# Nanobody mutations against Lmo0381

The target is the Lmo0381 protein from Bacillota.

Target sequence: MINELQKKIDEINYWDLLVLDIQSKYFGDEVYIYIEKDEEICWKLSFTSCYKVSYETDAKWRGDFKVRNTGPKSGYYAQDISLNRYAENEDFIECSFDASIMTMNIICKEIIVEEVSVIENSFFWKNY

Starting nanobody, numbered sequentially rather than by an antibody scheme: EVQLVESGGGLVQAGGSLRLSCVASGIDVSRRLMAWYRQPPGNERDWVATIVSRYTDYADSVKGRFTVSRDNAKNTLYLQMNSLEPEDTATYYCWDYKADIWGQGTLVTVSS

Computed backbone of the complex, before any changes:
């Protein structure tokens, strides 16, 4: 189960690709990560029934730019997406996501990977 | 063993140009998030530019004047610096994100 899902994620070939946006919805019950494929299409990783969501940001090496002002070129790049069984409860998946400047740990019940249109989705930089 | 060696620093007049090199060993520069930083005299180290895959990013202070690039055949990272200003005077370092390794630095002095 987890191995098949990890293979599906790895088949994206996400390494070093631009992270277009990360969204937390419904008080963190759902988390969405958008990774660029090309100018028109991106990968949407949907984490649903989230039990725990945590993240750390390391602005020290980011420089002096403001993310709200970057447009689509956020400066965050996908470095690793690793899945493990959550040790306390086998019904949950633990995802460790390294987005360079930001690292994130998401414990959830379901992860969905799909291609979606960049134009048809609302990212923080589109209201620019 | 990851090693990064910067070179190409020197004295240059304001308005001039200079190209820095960072020769890497122990890694493949084409498959890495790498960056240039600079440390002005008496100041902290500041981010200058990042290169990763097909992407490049620049600090606002150097955007339009500096270009980061790489030559995968030579396993070398470059920083092309144009329209240099005295404020660009610093020791320049290259850095590899994954290994968290710095080079020894190369000094750039821009005179008016």
């Amino acid at each position: 189960m987890i191995n098949e899902l990890q293979k599906k994620i790895d088949e994206i070939n996400y390494w070093d690709l631009l992270v277009l946006d990360i969204q937390s919805k419904y008080f963190g019950d759902e988390v969405y990560i958008y990774i660029e494929k090309d100018e028109e299409i991106c990968w949407k990783l949907s984490f649903t029934s989230c039990y725990k969501v945590s993240y750390e940001t390391d602005a020290k090496w980011r420089g002096d730019f403001k993310v709200r002002n970057t447009g689509p070129k956020s400066g965050y790049y996908a470095q690793d997406i690793s899945l493990n069984r959550y040790a306390e409860n086998e019904d949950f998946i633990e995802c460790s996501f390294d987005a360079s400047i930001m690292t994130m740990n998401i414990i959830c019940k379901e992860i969905i990977v799909e291609e979606v249109s960049v134009i048809e989705n609302s990212f923080f930089w589109k209201n620019y | 063993e990851v090693q990064l060696v910067e070179s190409g620093g020197g004295l240059v007049q304001a308005g001039g140009s200079l190209r820095l090199s960072c020769v890497a060993s122990g890694i493949d520069v084409s498959r890495r998030l790498m960056a240039w930083y600079r440390q002005p005299p008496g100041n902290e180290r500041d981010w200058v530019a990042t290169i990763v895959s097909r992407y490049t990013d620049y600090a606002d202070s150097v955007k339009g004047r500096f270009t980061v690039s790489r030559d995968n055949a030579k396993n070398t990272l470059y920083l092309q610096m144009n329209s240099l200003e005295p404020e660009d005077t610093a020791t320049y370092y290259c850095w590899d994100y994954k290994a968290d390794i710095w080079g020894q630095g190369t000094l750039v002095t821009v005179s008016s």

All structures and binding effects described here are computed, not measured in a laboratory.

## R31L, S53F, R54I, Y55K

With R31L, S53F, R54I and Y55K, predicted binding is strongly disfavored relative to the starting design, which serves as the reference. In the reference's CDR2, R54 forms a salt bridge with target E36, while Y55 hydrogen-bonds to E36 and lies against target L17, L18 and Y77. The mutant cannot be placed reliably, perhaps because it loses both charge and ring without compensation.

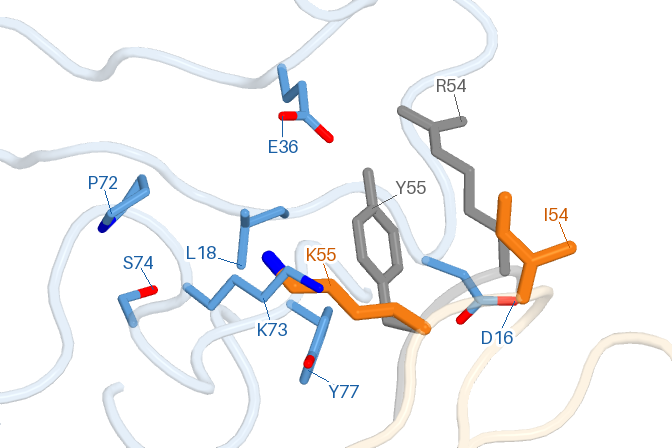
Y55K and R54I overlaid on the reference pose, with old side chains gray, new ones orange and target residues, including L18, E36 and Y77, blue. Each close-up shows one of several predicted models, with close polar atoms joined by dashes; the discussion ignores those that don't recur across predictions.

## S53T, R54I, Y55R, Y97D

Put simply, S53T, R54I, Y55R and Y97D are predicted to make the binder stick far less tightly. Besides altering CDR2, they remove the CDR3 tyrosine that rests on target W61, Q79 and S100. No dependable pose emerges, but an aspartate there could repel target D98.

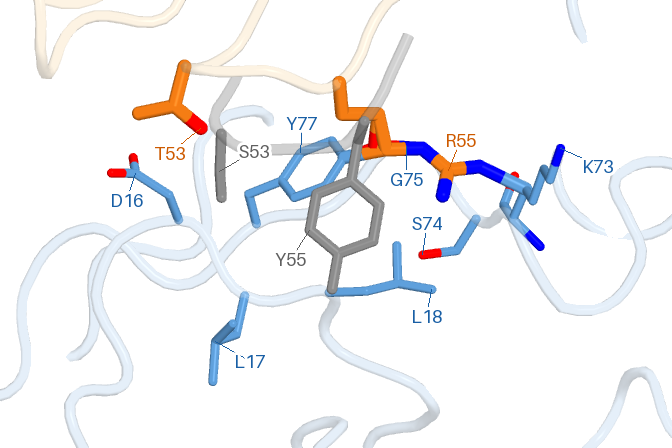
Y55R and S53T near target D16, L17, L18 and Y77.

## V29L, D57Y, Y97K, A99N

Computed affinity following V29L, D57Y, Y97K and A99N turns out much lower. Binder V29 and A99 have no lasting contacts, whereas D57 hydrogen-bonds to target Y77 and Y97 to target D98. The mutations at 57 and 97 are therefore likelier causes, though the mutant's placement is uncertain.

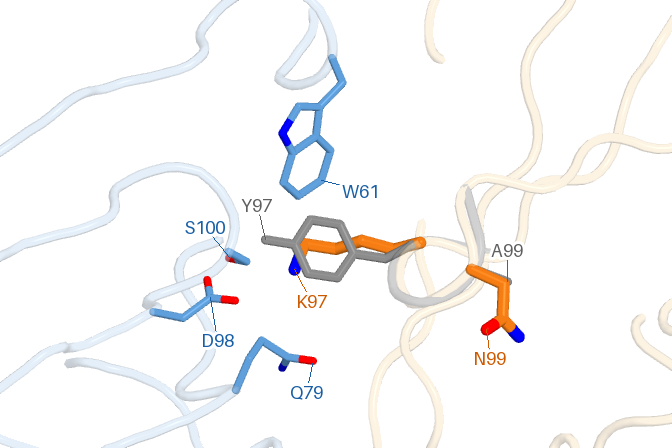
Y97K and A99N on the reference pose, with target W61, Q79, D98 and S100.

## Y55F, D57E

The binder carrying Y55F and D57E falls far short of the reference in predicted binding. Phenylalanine lacks the hydroxyl that probably bonds to target E36, and glutamate lengthens the side chain that meets target Y77. Even these conservative mutations leave the pose unresolved, suggesting sensitive polar geometry.

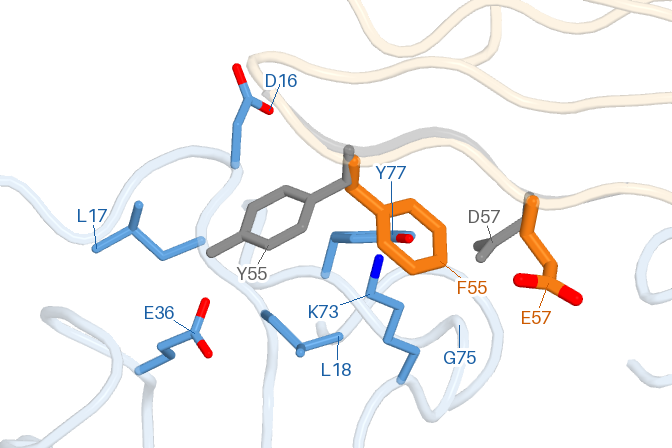
Y55F and D57E on the reference pose, with target L18, E36 and Y77.

## V29I, V52I, D57Y, Y97K

Given V29I, V52I, D57Y and Y97K, the nanobody is expected to bind worse. Binder V52 sits against target D16 and Y77, and Y97K again removes the ring beside target W61. Without a trustworthy pose, contacts cannot explain why this loss is milder than in the other mutant carrying D57Y and Y97K.

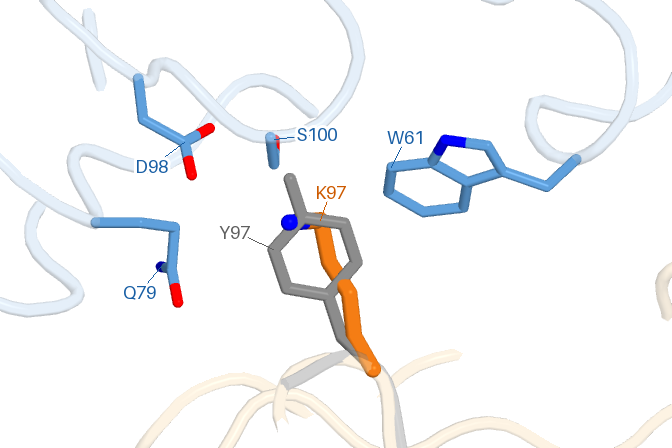
Y97K on the reference pose, with target W61, Q79 and D98.

## R31P, R54K

Under R31P and R54K, the modeled interaction is disfavored. Binder R31 only grazes target D16, and the mutant's contacts are undetermined. Proline may distort CDR1, or lysine may reach target E36 less well than arginine despite keeping the charge.

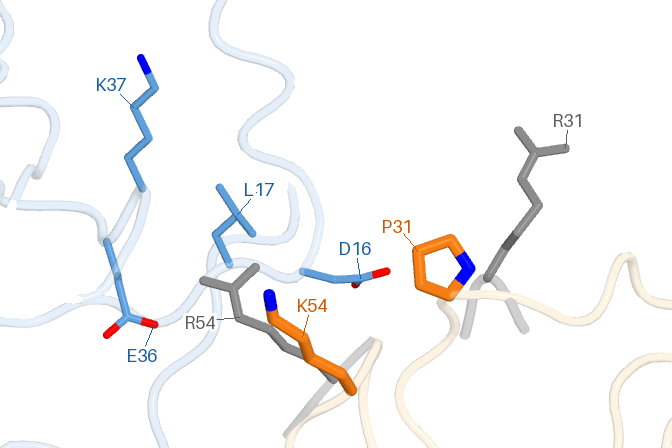
R54K and R31P on the reference pose, with target D16, E36 and K37.

## R31S, R32S, S53Y, Y55S

Together, R31S, R32S, S53Y and Y55S greatly loosen predicted binding. The mutant, which has no clear pose, gives up positive charge near target D16 and adds bulk where S53 meets that residue. Serine at 55 is also unlikely to cover target L17 and L18 as tyrosine does.

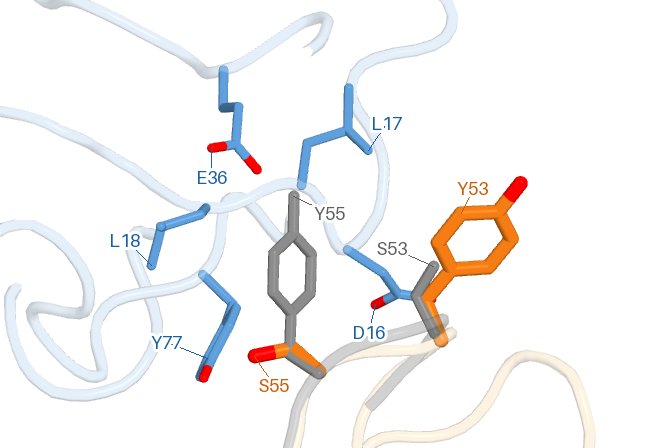
Y55S and S53Y on the reference pose, with target D16, L17, L18 and Y77.

## M34I, S53K

Predicted affinity after M34I and S53K is higher, and this mutant becomes the reference. K53 keeps serine's contact with target D16 and adds a hydrogen bond to the backbone of target W15, plausibly through its longer reach. Framework W47 also gains contact with target W61. Binder position 34 has no persistent contact before or after, but an indirect contribution remains possible.

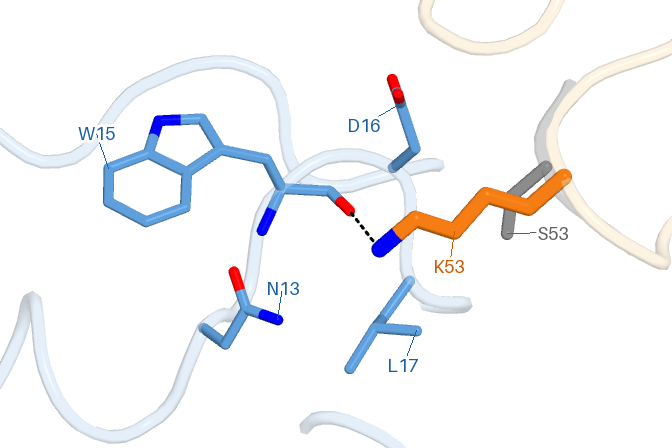
S53K beside target W15 and D16.

## R31F, K53N

Carrying R31F and K53N, the binder outperforms the reference in predicted binding and replaces it. F31 only brushes target D16, as arginine does. N53 stays against D16 but loses lysine's bond to target W15, so that bond appears dispensable. The contacts do not explain the gain.

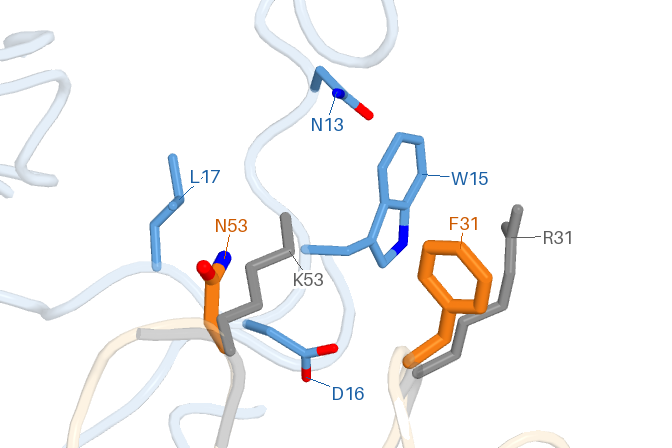
K53N and R31F near target N13, W15 and D16.

## T50D, Y55D, D57W, K98R

If the binder receives T50D, Y55D, D57W and K98R, it is predicted to bind better, and all four enter the reference. Where T50 only skims target W61, D50 forms a salt bridge with target R62. D55 trades tyrosine's contacts with target L17, L18 and E36 for a salt bridge to target K73 and a hydrogen bond to target Y77. W57 retains a hydrogen bond to Y77 while spreading over target R62, F65 and G75. Unlike the unengaged K98, binder R98 leans on target W15 and pairs with target D16.

The pose shifts: binder V52 and N53 no longer pack against target D16, and N53 meets target Y77 as binder L33 leaves it. Complementary charges and a broad aromatic face plausibly compensate for losing Y55, although no mutation can be credited alone.

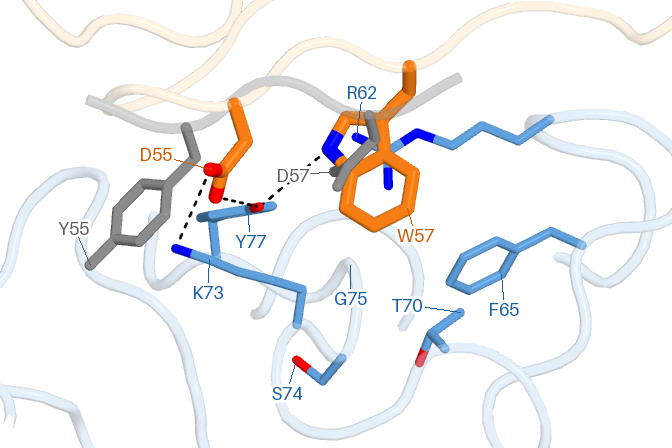
D57W and Y55D among target R62, F65, K73, G75 and Y77.

## V29I, F31R

With V29I and F31R, predicted binding is essentially unaffected, so the reference stays. R31 presses against target D16 and hydrogen-bonds to the target backbone at N13 and W15, while binder position 29 remains unengaged. Binder V52 regains target D16, and R54 regains its salt bridge to target E36. These added contacts bring no evident benefit.

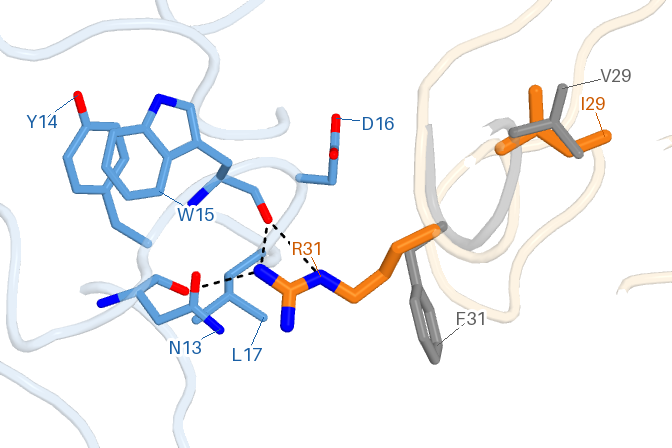
F31R and V29I with target N13, W15 and D16.

## L33S, V52I, N53D, R98H

In short, L33S, V52I, N53D and R98H make the modeled grip much weaker. No reliable pose results. Serine may forfeit L33's packing against target W61 and Q79, while D53 and the mostly neutral H98 make the binder more negative near target D16.

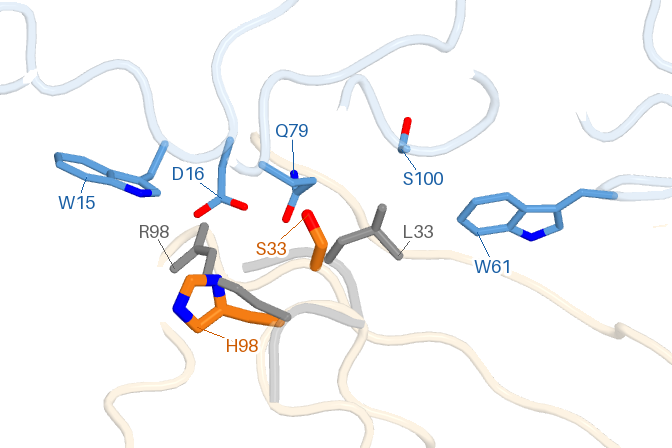
R98H and L33S on the reference pose, with target W15, D16, W61 and Q79.

## W57L, R98N

Affinity following W57L and R98N is computed to be far lower. Leucine cannot reproduce tryptophan's broad face or offer a side-chain hydrogen bond to target Y77, and asparagine cannot form the salt bridge to target D16. Either loss could explain why the mutant lacks a settled pose.

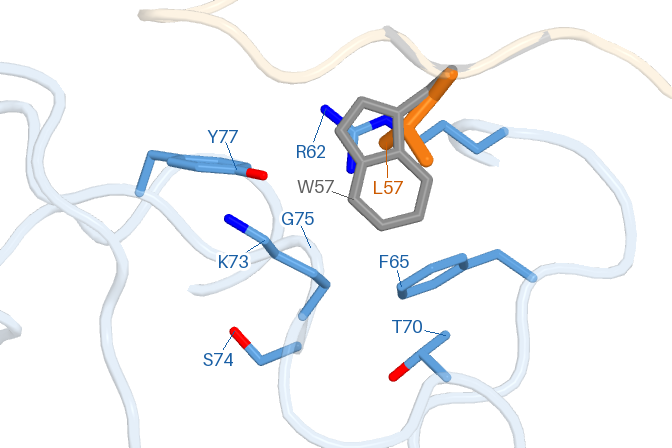
W57L on the reference pose, with target R62, F65, G75 and Y77.

## R32L, D50E

The mutant with R32L and D50E greatly underperforms the reference in predicted binding. Its placement is unclear. Glutamate keeps the charge facing target R62 but may be too long, and binder R32 may matter more than its faint contact with target D16 suggests.

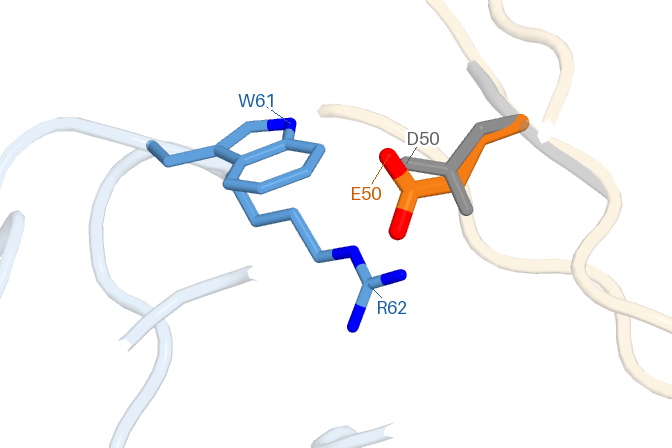
D50E on the reference pose, with target W61 and R62.

## Y97W, R98L

Given Y97W and R98L, the nanobody is expected to bind much worse. Tryptophan is aromatic but bulkier, and lacks the hydroxyl that probably bonds to target D98. Leucine removes the charge paired with target D16. No convincing pose is available to separate these explanations.

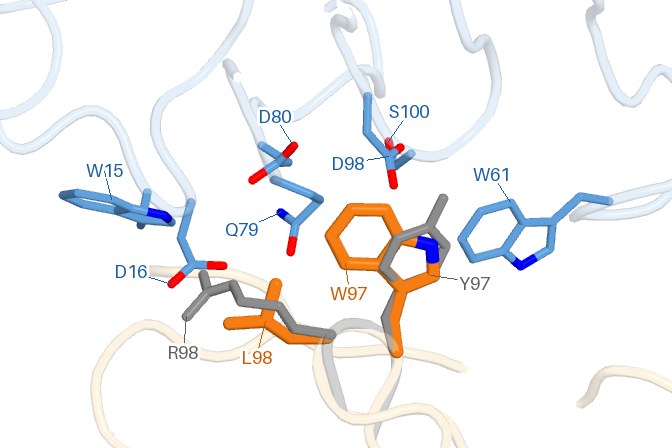
Y97W and R98L on the reference pose, with target W15, D16, W61 and D98.

## F31Y, D50N

Under F31Y and D50N, the computed interaction is heavily disfavored. Asparagine preserves aspartate's size but neutralizes the partner of target R62. Since binder position 31 accepts both phenylalanine and arginine, D50N is the likelier cause, though the mutant's contacts are unknown.

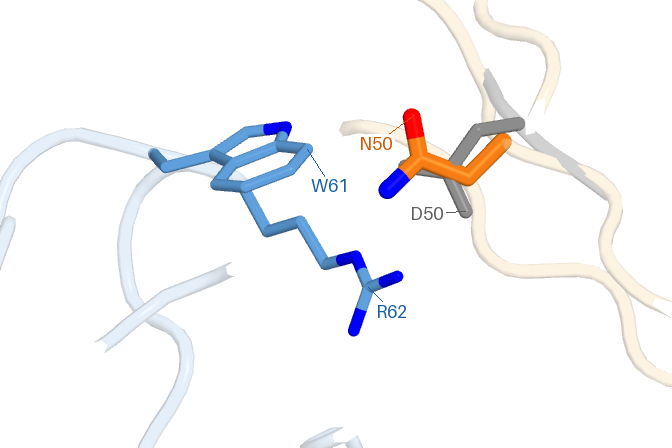
D50N on the reference pose, with target W61 and R62.

## V52N, Y97H

Simply put, V52N and Y97H are predicted to make the binder hold far less tightly. Asparagine puts a polar group where valine meets target Y77, and histidine may be too short to reproduce tyrosine's bonds to target D98 and the S100 backbone. The pose is again uncertain.

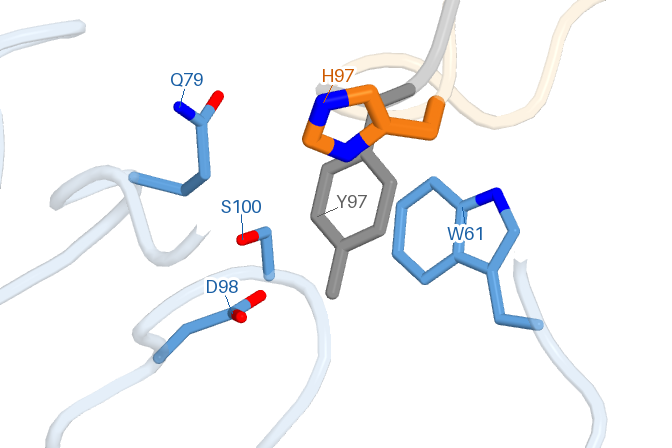
Y97H on the reference pose, with target W61, D98 and S100.

## F31I, R32K, D50F, D55G

Modeled affinity after F31I, R32K, D50F and D55G comes out far lower. The CDR1 mutations affect only marginal contacts with target D16, whereas the CDR2 mutations remove the acids paired with target R62 and K73. Losing those pairings may be why no stable placement is found.

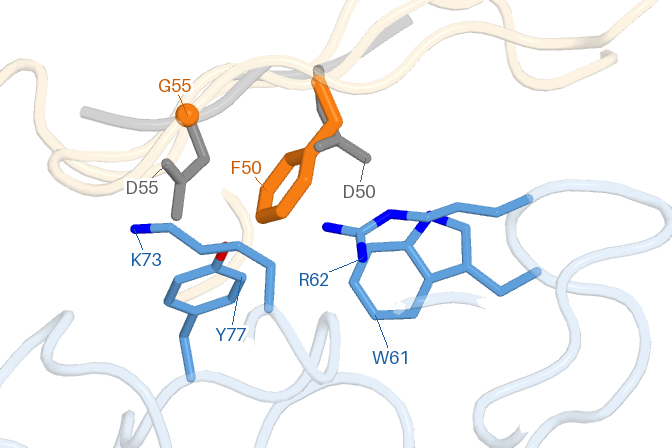
D50F and D55G on the reference pose, with target R62, K73 and Y77.

## The resulting design

The best design carries R31F, M34I, T50D, S53N, Y55D, D57W and K98R. It is predicted to bind far better than the starting nanobody, with moderate confidence in the modeled interface.

Final sequence: EVQLVESGGGLVQAGGSLRLSCVASGIDVSFRLIAWYRQPPGNERDWVADIVNRDTWYADSVKGRFTVSRDNAKNTLYLQMNSLEPEDTATYYCWDYRADIWGQGTLVTVSS

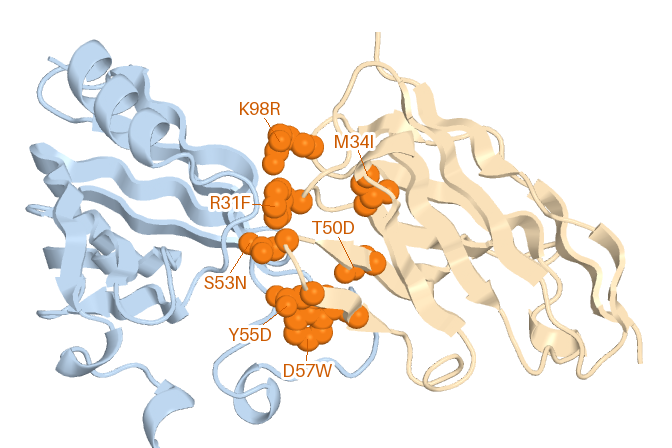
The whole final complex, with the target pale blue, the binder pale orange and side chains that differ from the start as orange spheres.

## What the predictions favor

The predictions favor aromatic packing around target W61 and Y77, flanked by complementary charges. At binder position 97, tyrosine covers target W61 and hydrogen-bonds to target D98 and S100, and every mutant replacing it fares worse. At 57, tryptophan spans target R62, F65, G75 and Y77. Hydrophobic L33, W47 and V52 on the binder support this packing, and neutral N53 reaches the backbone of target D16.

The favored charges are aspartates at binder positions 50 and 55, facing target R62 and K73, and arginine at 98, facing target W15 and D16. Binder positions 29 and 31 appear more tolerant. Binder D60 lies near the like-charged target D64, a possible liability that remains untested.

Because every mutant combines mutations, these preferences are inferences. The predictions argue against replacing binder Y97, shrinking W57, neutralizing R98, or lengthening or neutralizing D50. They support giving up Y55 only as part of the combination T50D, Y55D, D57W and K98R.